The starting design is a 120-residue nanobody that sits against a mostly helical patch of its target, a four helix bundle protein, reaching it with all three CDR loops.

Target sequence: MQRPERDRKEPTEFNVIVKAKDLVKHTFTITNSTERYPKKYRFTLVNRIQDKAVDIYECVLEANELDLRDAQEYRQRQKLQAKALTYCKELLFFIELSQEMGFISMSSCEYWSKLALEVKYMTTAWKKRDKTRA

Starting nanobody: EVQLLESGGGLVQPGGSLRLSCAASGFTISDHAMSWVRQAPGKGPEWVSAIIDDGDITDYADSVKGRFTISRDNSKNTLYLQMNSLRAEDTAVYYCAKLTVSFGTLKEYRGQGTLVTVSS

Co-folded model of the target and the binder:
């Protein structure tokens, strides 16, 4: 009889999704502050930042729904993971821009960047691990 | 040169308390996100807590919420972790860390660590 439980204890797709949710929550908390972000930047910056965080979460959630053992679903899964990585890079730029424009402190920039980079690094590892499992 | 020196670790019984200190030099701790990270024997590193914006924002891992308190004294350039209601699973080397983000990479500058052992 085969083993019934998991053989691995490493971070999984669940951990990526949890970290992406944390990133969305933090992003909305910071960017909903009118004391930090002037109203005139709502459409050109704040909405863009919030959209990127949500897009990252949607990409990793959707990727996790695709079966890595089906060739077509595996390719789509890899594409969504790559898109999430691209969106992480874009969000990191907007976080840096927010600090350079004086909307957030250096310490807030560092912590928010940490959250985004954790998602990026975990998604990179996930995408790489899927290649060895496919 | 950034330097972080952790202290205050030791042997304590379950339910006990310890306070860890981290003396920082080469930078001003109030200007940066500061954190505690721990590594239990045979496990990977685990983020414990962070402090931001002169203590206005603190955050904790779920495993330590309500038991641990991060704080800092800017006049002494020192970070603290008050650990209460300690459990055996809190046994680890505890590191103080300064976060830096550069060119899309996260770097942690951390000290040598201080050992906390929780056992009967």

All structures and outcomes here are computed predictions, untested by experiment. Numbering runs sequentially along each chain and follows no antibody scheme.

In CDR1, His32 and the backbone of Ala33 hydrogen bond to target Glu110. In CDR2, Asp53 hydrogen bonds to target Ser105, Ser107 and Ser108, while the nanobody's Ala50, Ile52 and Asp59 gather around target Tyr111. Framework Trp47 leans on target Lys114. In CDR3, Val101 meets target Glu110 and Ser113, and Leu106 lies against target Lys114 and Leu117. Every mutation is made in the nanobody, and each mutant is built on and compared with the best design so far, the baseline.

Do histidine 32 to arginine and valine 101 to asparagine leave predicted binding better or worse than the baseline?

Result: Far worse. The mutant cannot be placed reliably on the target. Both original residues touch target Glu110, so disturbing that area may be the cause, but this pair cannot show which mutation matters.

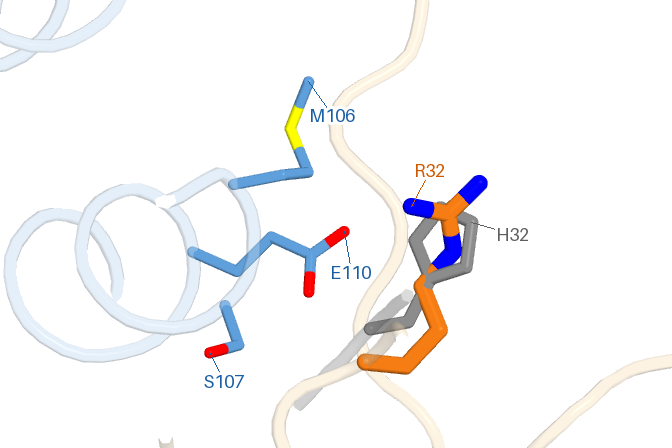
Histidine 32 to arginine near target Met106, Ser107 and Glu110, with the old side chain gray, the new one orange and target residues blue. Here and below, any dashes link polar atoms that lie close in one sampled model; a bond that most other predictions lack is treated as absent in the text.

What would you expect aspartate 56 to serine and glycine 104 to leucine to do to binding strength?

Result: Strengthen it, by prediction, and this mutant becomes the baseline. Gly104 only grazes target Leu117, whereas leucine rests against target Lys89 and Leu92. Position 56 makes no lasting contact either way, and contacts around target Ser107 rearrange. The added nonpolar surface plausibly helps, though neither mutation is tested alone.

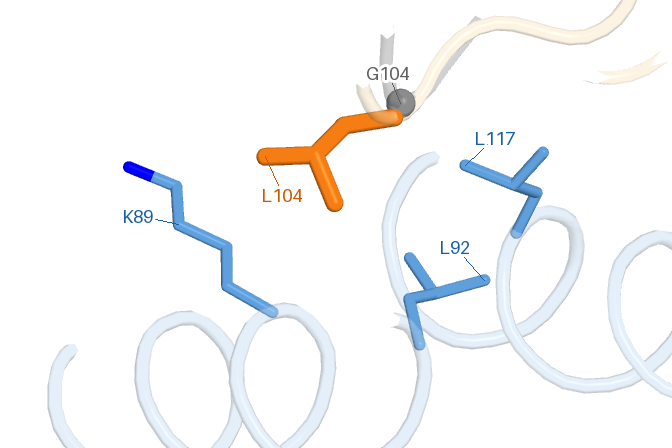
Glycine 104 to leucine, with target Lys89, Leu92 and Leu117.

For predicted binding, is histidine 32 to arginine alone an upgrade or a downgrade?

Result: Neither; it is roughly a sideways move, and the baseline stays. Arginine trades histidine's hydrogen bond and packing with target Glu110 for a salt bridge. The nanobody resettles, and its Leu106 backbone bonds to target Tyr121. This casts suspicion on Asn101 in the first mutant, although the baseline differs.

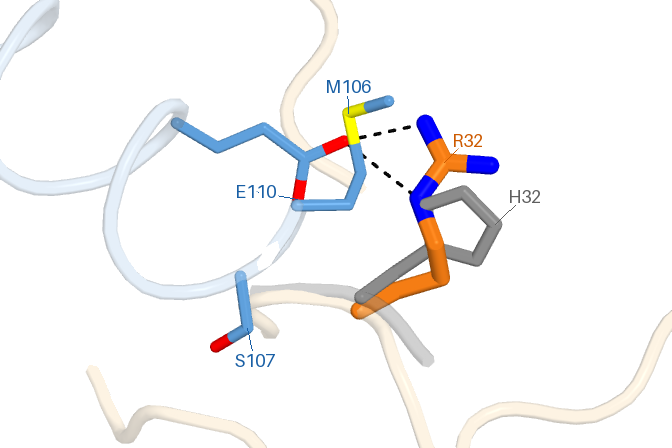
Histidine 32 to arginine, with target Met106, Ser107 and Glu110.

Histidine 32 to lysine, aspartate 59 to phenylalanine and valine 101 to asparagine: keep or toss?

Result: Toss; predicted binding worsens greatly, and no trustworthy complex emerges. In the baseline, Asp59 hydrogen bonds to target Tyr111 and forms a salt bridge with target Lys114. A phenylalanine side chain can do neither, though the other mutations may share the blame.

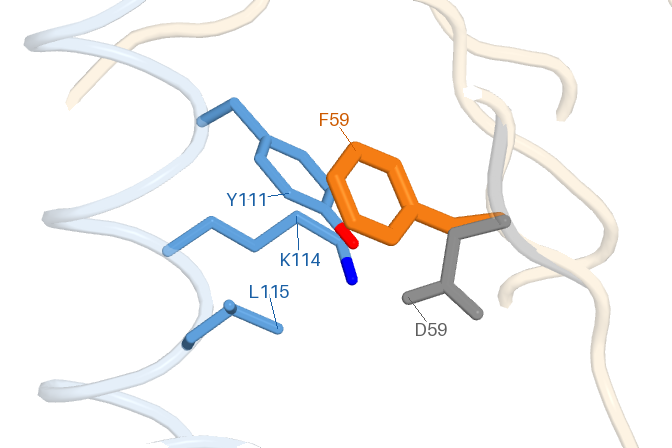
Aspartate 59 to phenylalanine, overlaid on the baseline pose, with target Tyr111, Lys114 and Leu115.

How does predicted affinity change with isoleucine 29 to phenylalanine, threonine 100 to serine and lysine 107 to tyrosine?

Result: Predicted affinity rises, and all three are carried forward. None of these positions holds a stable contact before or after. The nanobody repositions and even loses some contacts, including that of its Leu104 with target Lys89, so the contacts do not explain the gain.

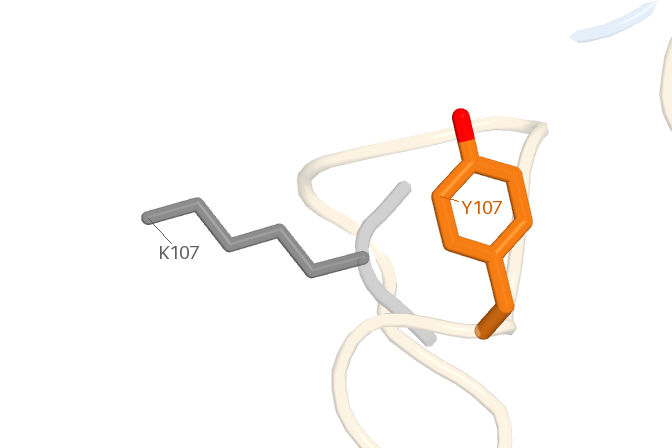
Lysine 107 to tyrosine, with the earlier nanobody overlaid on the mutant's pose and no target residue near enough to draw.

Is modelled binding better or worse after alanine 33 to lysine, serine 102 to threonine and leucine 104 to alanine?

Result: Much worse, with no dependable placement. Positions 102 and 104 have no regular partner in this baseline, but Ala33 nestles against target Ser107 while its backbone bonds to target Glu110. A long, charged lysine may simply not fit there.

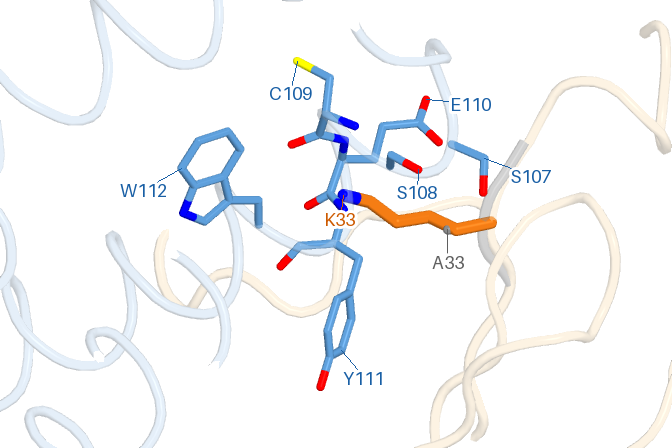
Alanine 33 to lysine, overlaid on the baseline pose, with target Ser107 through Trp112.

What should histidine 32 to asparagine, aspartate 53 to leucine and isoleucine 57 to methionine do to predicted binding, if anything?

Result: Weaken it sharply. The original residues engage target Glu110, Ser107 and Tyr111 respectively, and the mutant finds no convincing position. Altering all three footholds at once, including putting a greasy leucine beside the target's serines, is probably too much.

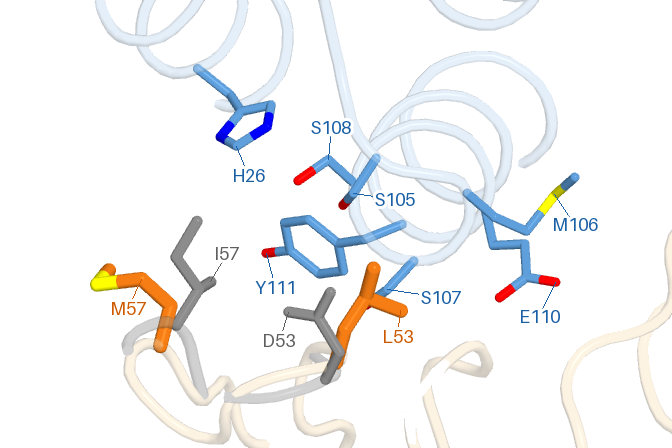
Aspartate 53 to leucine and isoleucine 57 to methionine, overlaid on the baseline pose, with target His26, Ser105, Ser107 and Tyr111.

Is leucine 104 to glutamate an upgrade or a downgrade for computed binding?

Result: An upgrade, and the new baseline. Leu104 has no consistent contact beforehand, whereas glutamate lies against target Leu92 as the nanobody adjusts its seat. Its carbon stem may supply packing while its charged tip suits an exposed site better than leucine does.

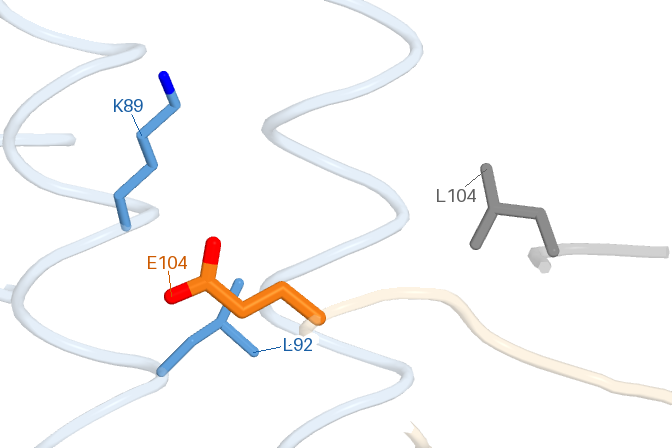
Leucine 104 to glutamate, with the earlier nanobody overlaid on the mutant's pose, near target Lys89 and Leu92.

Histidine 32 to glycine with isoleucine 57 to leucine: keep or toss?

Result: Toss; predicted binding is far poorer. Glycine has no side chain to hold target Glu110, and Leu57 leaves target Tyr111 for glancing contacts with target His26, Thr29 and Arg36. The nanobody moves, and its Asp31 loses a backbone hydrogen bond to target Ser107. A new bond from its Glu104 backbone to target Tyr121 apparently cannot compensate.

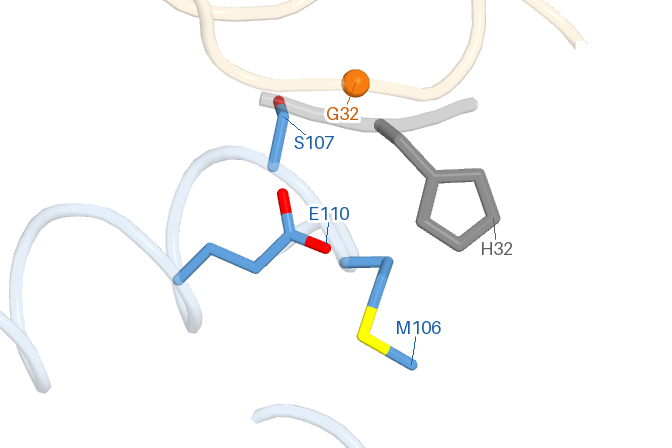
Histidine 32 to glycine, with target Met106, Ser107 and Glu110.

What happens to predicted affinity with aspartate 59 to valine?

Result: It falls steeply. Valine still touches target Tyr111 but cannot hydrogen bond to it, and the nanobody's Ile52 and Ile57 lose hold of the same tyrosine. Its Glu104 also leaves target Leu92 for a salt bridge with target Lys120. This lone mutation suggests that Asp59 helps align the tyrosine with the hydrophobic side chains around it.

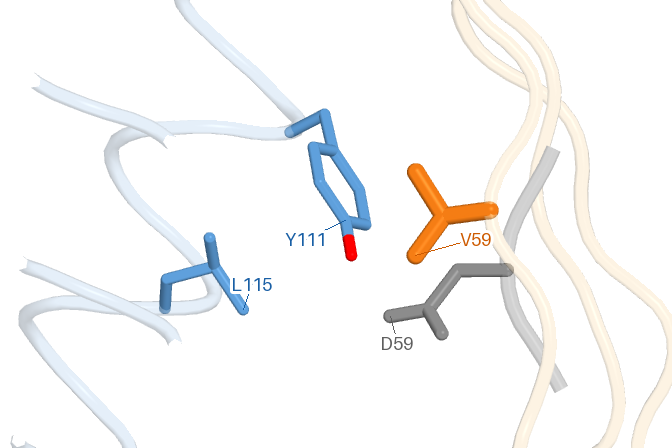
Aspartate 59 to valine, with target Tyr111 and Leu115.

Do aspartate 53 to asparagine, isoleucine 57 to phenylalanine and serine 100 to threonine make predicted binding better or worse?

Result: Far worse. Asn53 keeps its bonds to target Ser107 but loses the one to target Ser105. Phe57 reaches target His26 as well as Tyr111, and position 100 gives up a faint touch on target Glu110. The lost hydrogen bond may contribute, but the three effects cannot be separated.

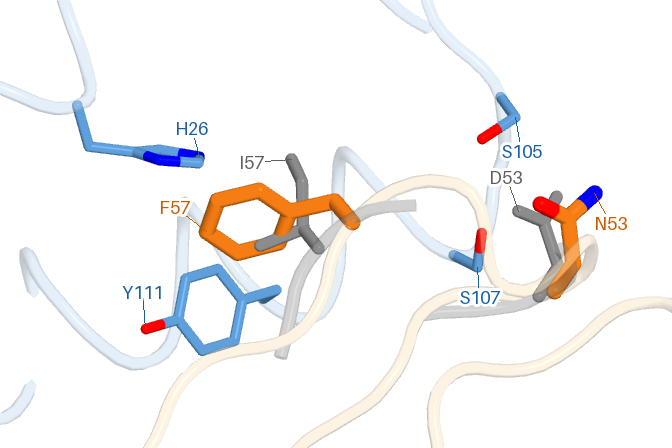
Aspartate 53 to asparagine and isoleucine 57 to phenylalanine, with target His26, Ser105, Ser107 and Tyr111.

What would you expect valine 101 to threonine and leucine 106 to lysine to do to binding?

Result: They are predicted to weaken it. Thr101 keeps target Ser113 and adds target Cys109 and Glu110, but Lys106 abandons leucine's contacts with target Lys114 and Leu117. The nanobody's Ala50 and Glu104 lose their packing too. A positive charge probably sits poorly beside a target lysine and leucine.

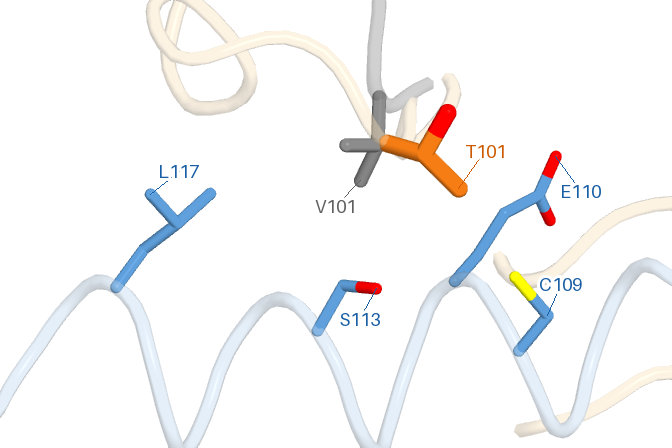
Valine 101 to threonine, with target Cys109, Glu110, Ser113 and Leu117.

For modelled binding, are isoleucine 52 to methionine, leucine 99 to tyrosine and threonine 105 to methionine together an upgrade or a downgrade?

Result: A large downgrade. Met52 retains target Tyr111 but loses target Ser107, and the nanobody's Ile57 and Asp59 stop pressing against that tyrosine. Positions 99 and 105 only skim the target before and after. Disturbed CDR2 packing is a plausible cause, though the larger CDR3 residues could also reshape their loop.

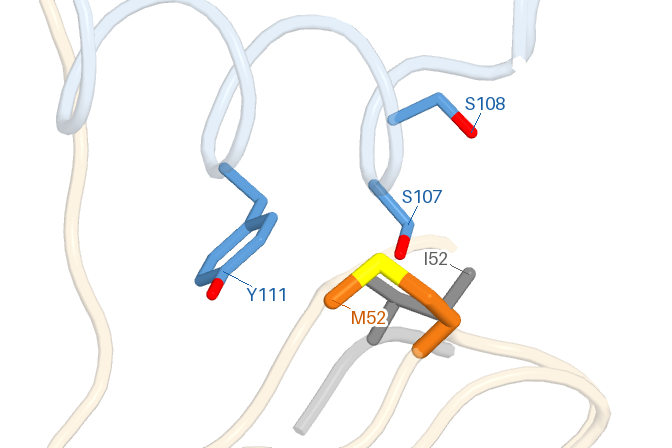
Isoleucine 52 to methionine, with target Ser107, Ser108 and Tyr111.

Aspartate 53 to asparagine with serine 102 to arginine: keep or toss?

Result: Toss; predicted binding worsens. Asn53 keeps the backbone bond and packing with target Ser107 but loses the other hydrogen bonds to target Ser105 and Ser107. Position 102 gains only a brush with target Leu117, and the nanobody moves, its Glu104 leaving target Leu92. Aspartate's charged carboxylate may be the better partner for serine hydroxyls.

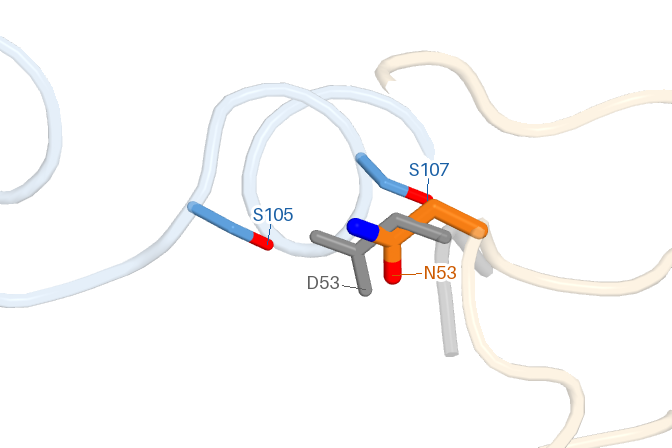
Aspartate 53 to asparagine, with target Ser105 and Ser107.

How does predicted affinity respond to aspartate 31 to glutamate, alanine 50 to glutamine and aspartate 59 to glycine?

Result: It drops a long way. Glu31 preserves the backbone bond to target Ser107, and Gln50 touches target Lys114 as well as Tyr111. Gly59 offers that tyrosine only a backbone bond, and the nanobody's Ile52 slips off it toward target Ser108. As with Val59, removing the aspartate seems to unsettle this cluster, although the bulkier Gln50 could also crowd it.

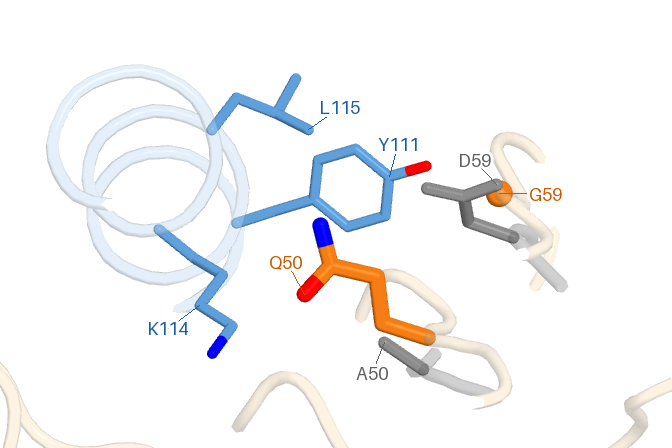
Alanine 50 to glutamine and aspartate 59 to glycine, with target Tyr111, Lys114 and Leu115.

Does isoleucine 57 to phenylalanine alone leave computed binding better or worse?

Result: Worse. The ring keeps target Tyr111 and adds target His26, but the nanobody's Ile52 loses its contact with the tyrosine. The larger side chain appears to gain its extra reach at a neighbor's expense.

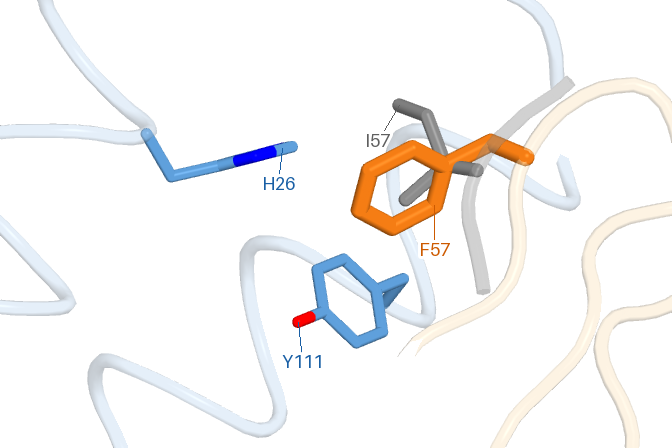
Isoleucine 57 to phenylalanine, with target His26 and Tyr111.

What effect on binding would you expect from aspartate 53 to glutamine and threonine 105 to arginine?

Result: A severe predicted weakening, with no credible bound arrangement. Thr105 only grazes target Leu117 and Tyr121, whereas Asp53 is closely bonded to target Ser105 and Ser107. The longer, neutral glutamine is therefore the likelier culprit, though arginine is not cleared.

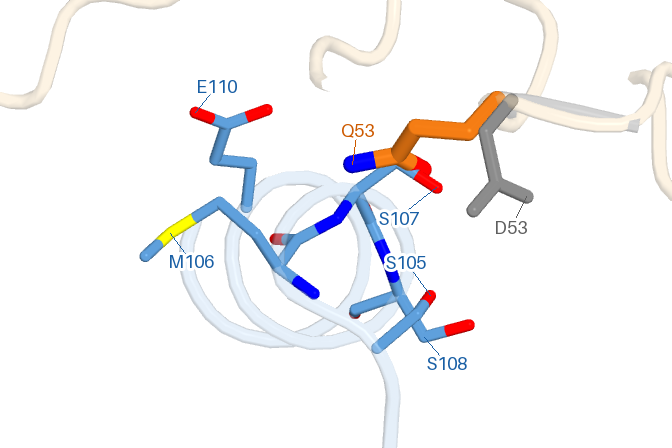
Aspartate 53 to glutamine, overlaid on the baseline pose, with target Ser105, Ser107 and Ser108.

For predicted binding, is histidine 32 to lysine an upgrade or a downgrade?

Result: A major downgrade. Lysine still lies against target Glu110 and replaces the hydrogen bond with a salt bridge, so the contacts do not explain the loss. Arginine is about neutral on an earlier baseline, which hints that a flat, hydrogen-bonding group matters more here than positive charge.

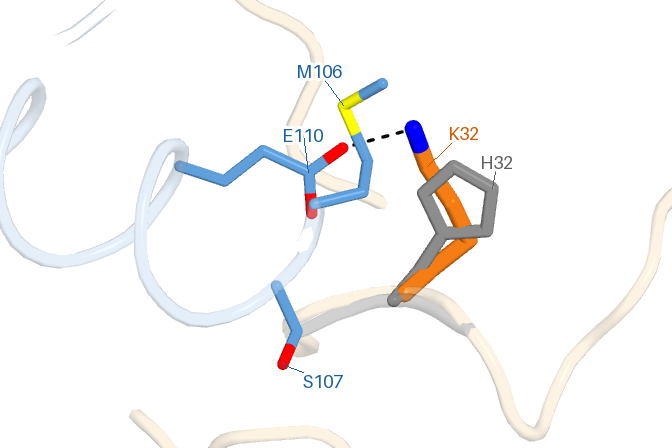
Histidine 32 to lysine, with target Met106, Ser107 and Glu110.

The best design in the series is the baseline reached with leucine 104 to glutamate. Relative to the start, it carries isoleucine 29 to phenylalanine, aspartate 56 to serine, threonine 100 to serine, glycine 104 to glutamate and lysine 107 to tyrosine. Its predicted binding is far better, and its interface is modelled with confidence.

Final nanobody: EVQLLESGGGLVQPGGSLRLSCAASGFTFSDHAMSWVRQAPGKGPEWVSAIIDDGSITDYADSVKGRFTISRDNSKNTLYLQMNSLRAEDTAVYYCAKLSVSFETLYEYRGQGTLVTVSS

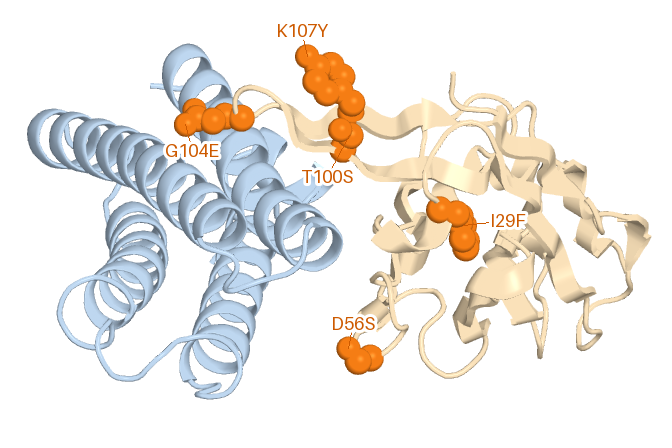
The whole final complex, with the target pale blue, the nanobody pale orange and side chains that differ from the start as orange spheres.

Against this target, the predictions favor a closely fitted CDR1 and CDR2. They prefer histidine at 32 to hold target Glu110, a small alanine at 33, and aspartate at 53 to bond with target Ser105 and Ser107. Around target Tyr111, they favor a small residue at 50, branched hydrophobic isoleucines at 52 and 57, and a hydrogen-bonding aspartate at 59. Single mutations support the choices at 32, 57 and 59, while the others rest on combined changes.

In CDR3, the predictions favor glutamate over leucine at 104, beside target Leu92, and more tentatively nonpolar residues at 101 and 106, against target Ser113, Lys114 and Leu117. They disfavor removing the short acidic side chains at 53 and 59, adding bulk around target Tyr111, and placing lysine at nanobody position 32 or, less certainly, 33 or 106. An added contact or salt bridge is not enough to improve predicted binding, especially when neighboring residues lose their hold.